Client: An exposed leucine on a helix marks the binding site of my target, a DUF1642 domain-containing protein from Tetragenococcus halophilus.

The target sequence is: MMDKQELLGKIEAEKRGREDSPGVKDGMDFCKFLIKRHLDEPEKPEIPKFVADWIRGFRILDVTDLDIIGLYFSKEIEKKCEQWITDNFNDFIKALVNGYTEKAPVWIVKAPYDRYFGGFLEKGQHAEINFSHINRDNAQKFEDKEKAEAAATLIDGTVEEWSE

My starting minibinder, 64 residues long, is: MKDKNKNYTKEQREVLAAIRYLKGILYDFILYHVNEGPLTKEEIEDFKKIYLVYFKLRKILKKM

Modelled complex:
């Protein structure tokens, strides 16, 4: 069986023999990319929908993945997307190279005075609202936005997207 | 000029060669991450610096 390095070496040699055909060289670089994906078992990260949407938007416009990375470097990107990519740059690169799955948003409910809805506590025959106070990470997570909005109405709060 | 059939001057061909060289390095950064493990903060900054030079050379070539 031809190993990955031998196959990649053969593609690079063929690419160098086509110096007067730049489109062929670009095609061979793409072939090397595909070979690495198929011979390895590449990790496909789960990325937020808003990052996936951003990538997809530029791919539809035929912007290369290298230039998509360039838009991030030049700060020509929404702050929310920029922050996620800064914090998860390696997953961003893996997503471009290997593909990705989209993480469905989950929701939390912010209450007044920097509190968060933490669910209900049972106390005898009735329930009381549990606030997770300042600790946003302990807020109850909702996969259904309508349920989060119902909870927000109950406590005069607001629905926020939680993604991390 | 945006196509490959333009008859470039010697100076334009040298700029184009530099562009192609940097493009190869940038793709090597991408492929190393996939195969070799996560880029460090220093490697990401080097990647950014190389990309910015690559982008600048493309702009210079278009103005030549």
């Amino acid at each position: 069986m031809m190993d990955k390095q031998e196959l990649l070496g053969k593609i690079e040699a063929e690419k160098r023999g086509r110096e007067d055909s730049p489109g062929v060289k670009d095609g061979m670089d793409f072939c090397k990319f595909l070979i690495k994906r198929h011979l390895d078992e590449p990790e496909k990260p789960e990325i937020p929908k808003f990052v996936a949407d951003w990538i997809r938007g530029f791919r539809i416009l035929d912007v290369t993945d290298l230039d998509i990375i360039g838009l991030y470097f030049s700060k020509e990107i929404e702050k929310k997307c920029e922050q996620w990519i800064t914090d998860n740059f390696n997953d961003f690169i893996k997503a471009l190279v290997n593909g990705y799955t989209e993480k469905a948003p989950v929701w939390i409910v912010k209450a007044p005075y920097d509190r968060y809805f933490g669910g209900f506590l049972e106390k005898g025959q009735h329930a009381e609202i549990n606030f997770s106070h300042i600790n946003r990470d302990n807020a109850q997570k909702f996969e259904d936005k309508e349920k989060a909005e119902a909870a927000a109405t109950l406590i005069d709060g607001t629905v926020e997207e939680w993604s991390e | 000029m945006k196509d490959k059939n333009k008859n470039y001057t010697k100076e334009q061909r040298e700029v184009l060669a530099a562009i192609r060289y940097l493009k190869g390095i940038l793709y090597d950064f991408i492929l190393y991450h996939v195969n070799e493990g996560p880029l460090t903060k220093e490697e990401i900054e080097d990647f950014k610096k190389i990309y910015l030079v690559y982008f600048k050379l493309r702009k210079i070539l278009k103005k030549m």

How do they meet?

Consultant: Every structure and outcome here is computed, not measured. That leucine, Leu66, forms a nonpolar patch with the target's Ile69, Phe73 and Phe89. The binder covers it with two helices, while their connecting loop lies against target Asn90.

Client: With K48L+Y51H, is binding tightened or loosened?

Consultant: Greatly loosened, by the prediction. In the binder's second helix, Lys48 rests on target Phe73, while Tyr51 covers target Leu66, Gly70 and Phe73 and hydrogen-bonds to Asp67. Histidine may be too short for that job, but the variant has no reliable pose, and either mutation could be responsible.

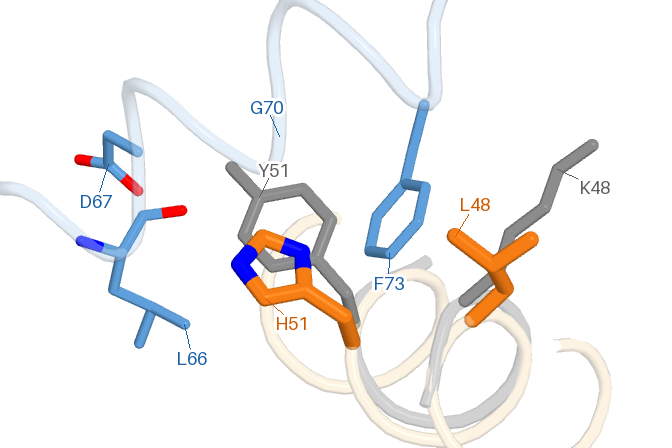
K48L+Y51H is overlaid on the earlier pose near target Leu66, Asp67, Gly70 and Phe73, with old side chains gray, new ones orange and target residues blue. These views use one predicted model apiece and draw its polar contacts as dashes; some don't hold up in repeat predictions, and the text doesn't count them.

Client: Does K23E+F55K leave binding intact?

Consultant: Yes, and predicted binding improves, making this the running best. Binder position 23, in the first helix, only grazes target Leu66 before and after, and position 55, in the second, has no lasting contact in either model. The pose shifts, but these contacts don't explain the gain.

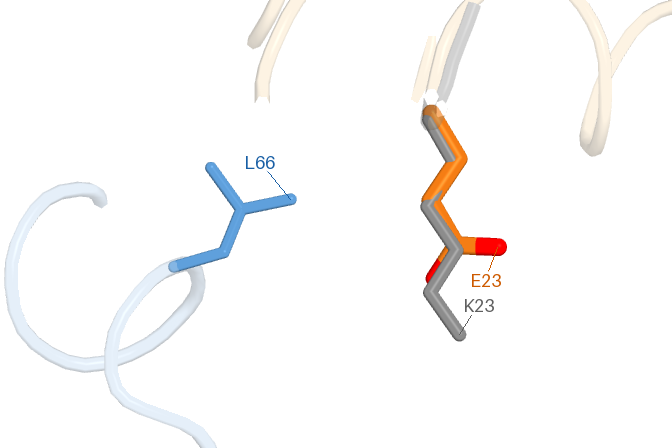
K23E is shown beside target Leu66, with the old binder overlaid on the new pose.

Client: Does the E23L+R58K variant enhance binding?

Consultant: No, it sharply reduces predicted binding, leaving no dependable pose. Binder Glu23 hardly meets the target, whereas Arg58 in the second helix forms a salt bridge with target Asp67. Lysine keeps the charge but may lack the reach, though losing the glutamate could also matter.

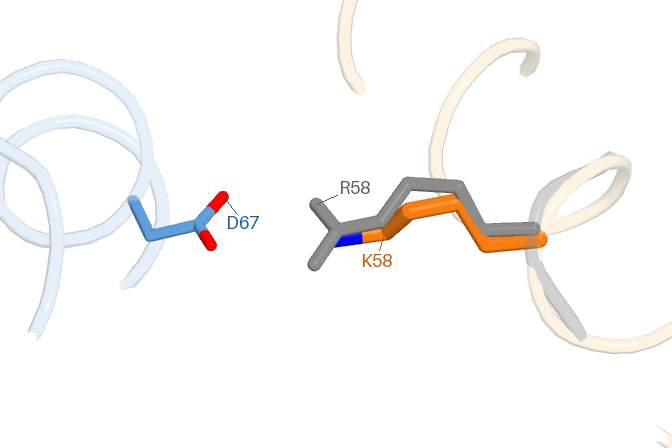
R58K is overlaid on the earlier pose beside target Asp67.

Client: With L31M+L52S, is binding tighter or looser?

Consultant: Much looser, by the look of the prediction, which cannot place the variant with confidence. Binder Leu31 and Leu52 only brush target Arg37 and Ser74, respectively, so contacts offer little explanation. Serine might destabilize the second helix.

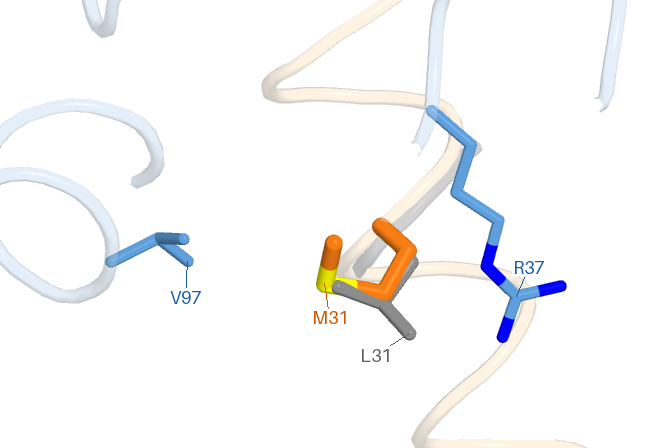
L31M is overlaid on the earlier pose near target Arg37 and Val97.

Client: Does Y32W+F47Y preserve binding?

Consultant: No, it severely impairs modelled binding, and the pose becomes uncertain. Binder Tyr32 has no regular partner on the target, but Phe47, in the second helix, sits among target Leu66, Ile69, Phe73 and Phe89. Burying a hydroxyl there is probably costly, although the tryptophan may contribute.

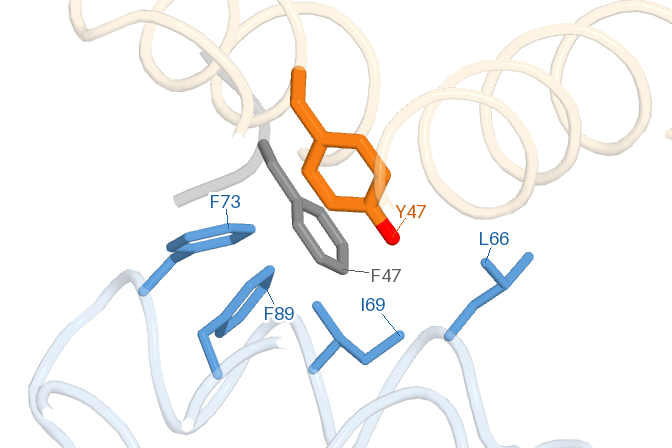
F47Y is shown among target Leu66, Ile69, Phe73 and Phe89.

Client: Does I30T+F47A strengthen binding?

Consultant: No, computed binding falls steeply, with no trustworthy pose. Binder Ile30 reaches target Ile69 from the first helix, sharing the patch with the binder's Phe47. Shrinking both side chains presumably leaves that greasy surface poorly covered.

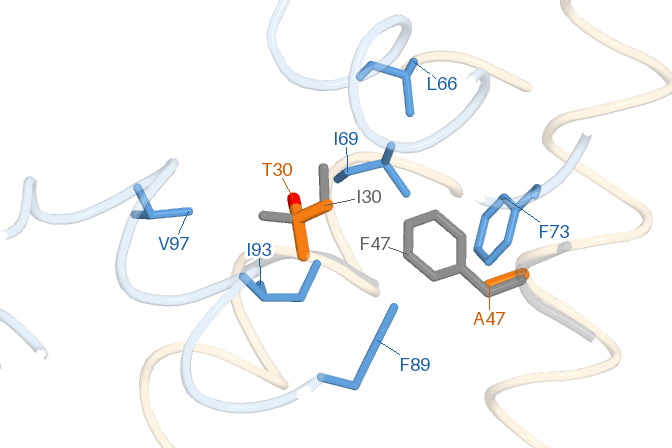
I30T+F47A is overlaid on the earlier pose near target Leu66, Ile69, Phe73 and Phe89.

Client: Does V34F+K48L tighten or loosen binding?

Consultant: It is predicted to loosen it greatly. Binder Val34, in the first helix, fits against target Lys94 and Val97, where phenylalanine may be too large. No convincing pose emerges, and K48L has now appeared in two poor variants, so it could equally be the cause.

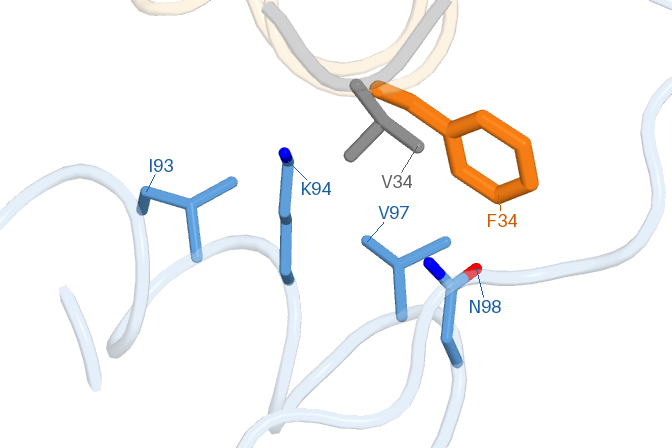
V34F is overlaid on the earlier pose near target Ile93, Lys94, Val97 and Asn98.

Client: Does F47I alone leave binding intact?

Consultant: No, it impairs predicted binding. Binder Ile47 still touches target Phe73 but gives up Leu66, Ile69 and Phe89. Being nonpolar seems insufficient here, since a short, branched side chain cannot span the patch as the ring does.

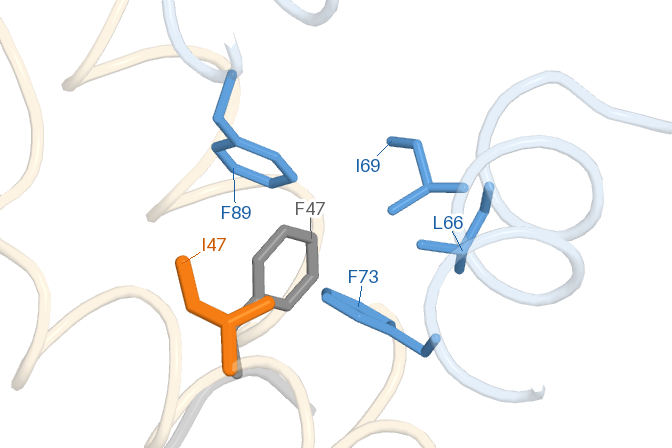
F47I is shown among target Leu66, Ile69, Phe73 and Phe89.

Client: Does the F47M+Y54M variant enhance binding?

Consultant: No, expected binding is about the same, and the running best stands. Binder Met47 keeps target Phe73 and Phe89, perhaps because it reaches farther than isoleucine. Along the same helix, Met54 only skims target Leu66, which Tyr54 presses against. Elsewhere, binder His33 loses target Asn90 and Ile93, while binder Leu31, Val34 and Leu39 gain nonpolar contacts that may compensate.

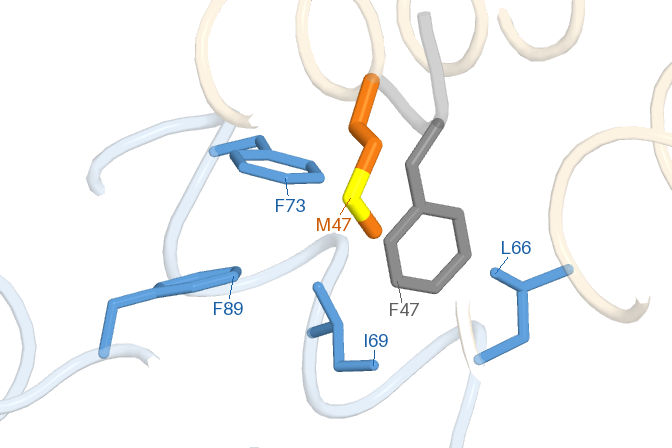
F47M is shown among target Leu66, Ile69, Phe73 and Phe89.

Client: With Y27I+N35G, is binding tightened or loosened?

Consultant: Loosened a great deal in the model, with no settled pose. In the binder's first helix, Tyr27 lies on target Leu66 and Asn35 on target Arg37. Isoleucine may cover the leucine less well, and glycine tends to weaken helices.

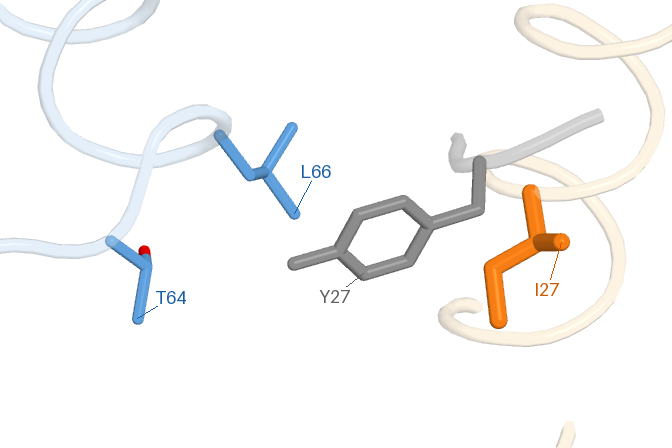
Y27I is overlaid on the earlier pose near target Thr64 and Leu66.

Client: Does P38D leave binding intact?

Consultant: Yes, and it improves predicted binding, so it joins the running best. In the binder's loop, Asp38 keeps proline's contact with target Asn90 and adds a salt bridge to Lys94, a likely source of the gain. Binder Val34 and Leu39 also pick up target Ile93 and Phe89, respectively, while binder His33 lets go of Asn90 and Ile93.

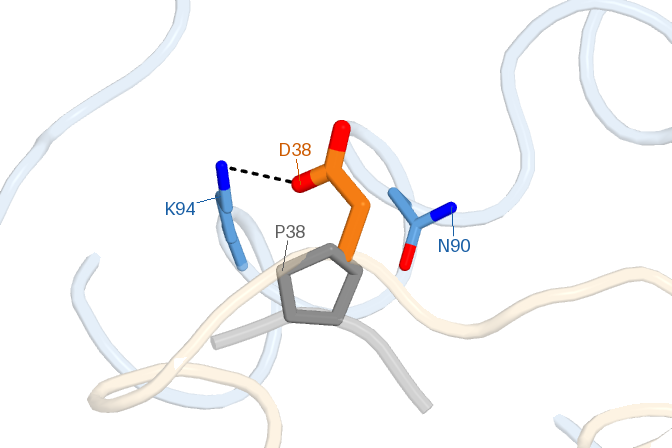
P38D is shown beside target Asn90 and Lys94.

Client: Does I30M+I44W enhance binding?

Consultant: No, it greatly reduces computed binding, and the variant cannot be reliably placed. Binder Ile30 now only lightly touches the nonpolar surface, while Ile44, in the second helix, sits on target Phe89. Tryptophan may crowd that spot, but its effect cannot be separated from methionine's.

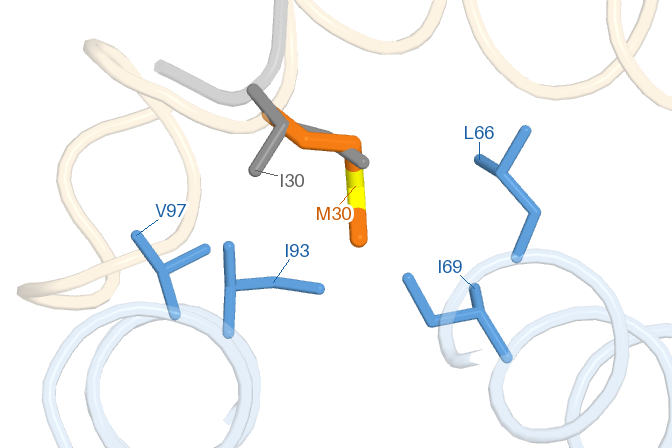
I30M is overlaid on the earlier pose near target Leu66, Ile69, Ile93 and Val97.

Client: With L26F+Y51D, is binding tighter or looser?

Consultant: Far looser, the prediction suggests, without a credible pose. Binder Leu26, in the first helix, and Tyr51 both cover target Leu66. Aspartate would remove the ring and put a negative charge near target Asp67, plausibly repelling it, while phenylalanine may add crowding.

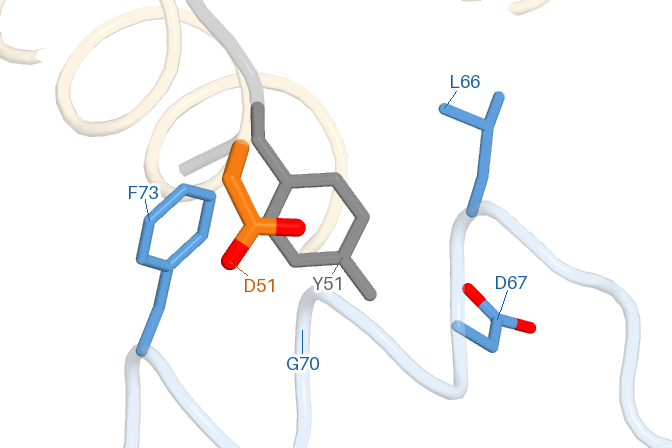
Y51D is overlaid on the earlier pose near target Leu66, Asp67, Gly70 and Phe73.

Client: Does D38Y+Y51W preserve binding?

Consultant: No, predicted binding suffers badly. Binder Tyr38 stays on target Asn90 but loses the salt bridge to Lys94. Binder Trp51 keeps target Gly70 and Phe73, but trades the Asp67 hydrogen bond for one to Leu66's backbone, and neither it nor binder Phe47 packs against that leucine any longer. Either set of losses could account for the drop.

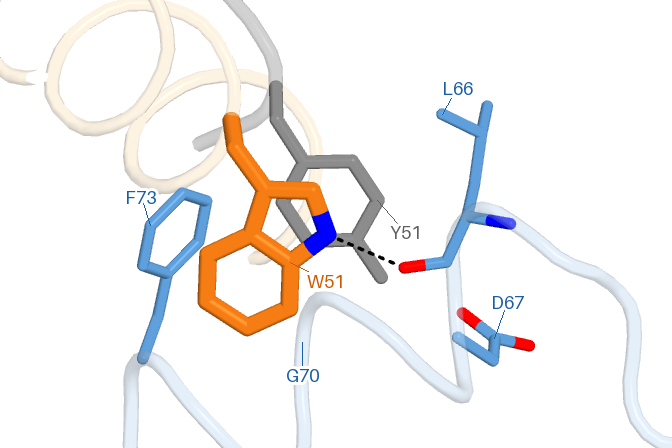
Y51W is shown near target Leu66, Asp67, Gly70 and Phe73.

Client: Does the L31D+H33A variant enhance binding?

Consultant: Yes, it enhances modelled binding, and both first-helix mutations enter the running best. Binder Ala33 nestles against target Ile93, whereas His33 no longer has a steady partner. Binder Asp31 gives up leucine's contact with target Val97. Binder Ile30 regains target Ile69, though Val34 and Leu39 lose some packing. Alanine may let the helix sit closer, but neither mutation is tested alone.

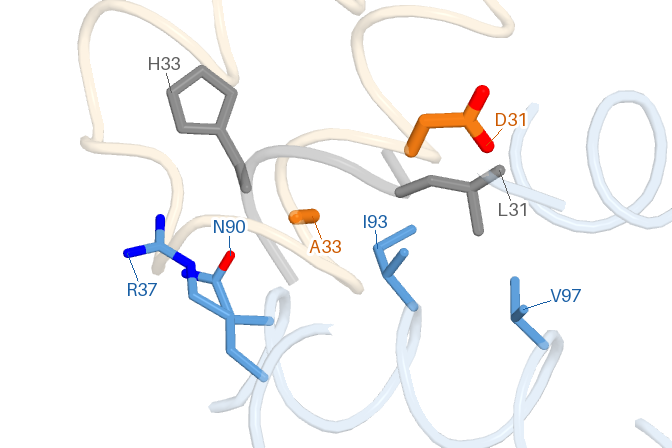
L31D+H33A is shown near target Arg37, Asn90, Ile93 and Val97.

Client: With I30W, is binding tightened or loosened?

Consultant: Greatly loosened, going by the prediction. Binder Trp30 keeps target Leu66 and Ile69 and adds Asp65, Ile93 and Val97. However, binder Lys55, which by now hydrogen-bonds to target Ser74 and forms a salt bridge with Glu76, loses both. The bulky ring may shift the binder enough to break those distant links.

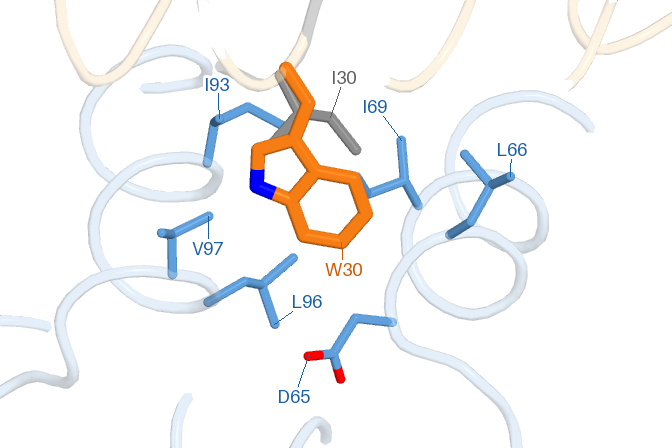
I30W is shown near target Asp65, Leu66, Ile69, Ile93 and Val97, with the old binder overlaid on the new pose.

Client: Does V34L+Y51R leave binding intact?

Consultant: No, expected binding is much weaker, and the pose is unresolved. Binder Val34 rests on target Val97, where leucine may fit poorly. Arginine could in principle pair with target Asp67, but probably cannot replace the tyrosine ring over Leu66, Gly70 and Phe73.

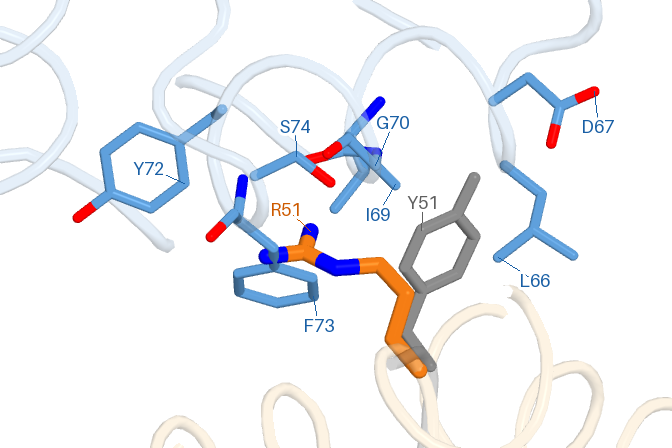
Y51R is overlaid on the earlier pose near target Leu66, Asp67, Gly70 and Phe73.

Client: Which design is best overall?

Consultant: The one carrying K23E+L31D+H33A+P38D+F55K. It is predicted to bind far better than the start, with a confidently modelled interface.

Its sequence is: MKDKNKNYTKEQREVLAAIRYLEGILYDFIDYAVNEGDLTKEEIEDFKKIYLVYKKLRKILKKM

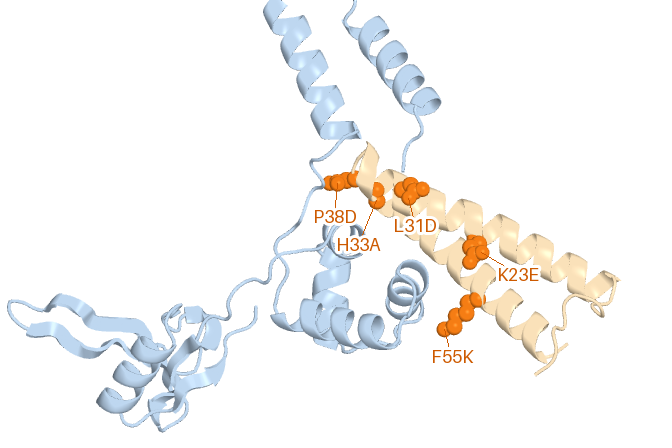
The final complex shows the target in pale blue and the binder in pale orange, with side chains that differ from the start as orange spheres.

Client: What does this target want from a binder?

Consultant: The predictions favor a snug nonpolar center. Binder Leu26, Tyr27, Ile30 and Tyr54 surround target Leu66, binder Ile44 meets target Phe89, and the binder's small Ala33 and Val34 fit against target Ile93 and Val97. Binder position 47 suits a far-reaching nonpolar side chain such as phenylalanine, with methionine tolerated in one paired variant. At 51, tyrosine supplies both a ring and a hydrogen bond to target Asp67.

Around the rim, they favor complementary charges: binder Asp38, Lys55 and Arg58 opposite target Lys94, Glu76 and Asp67, respectively. They argue against isoleucine at binder position 47 and tryptophan at 30. Less certainly, because the mutations come in pairs, they disfavor replacing the binder's Tyr51, Lys48 or Arg58, putting tyrosine or alanine at 47, or enlarging Val34 or Ile44. Added bulk seems a poor trade when it costs the rim its salt bridges.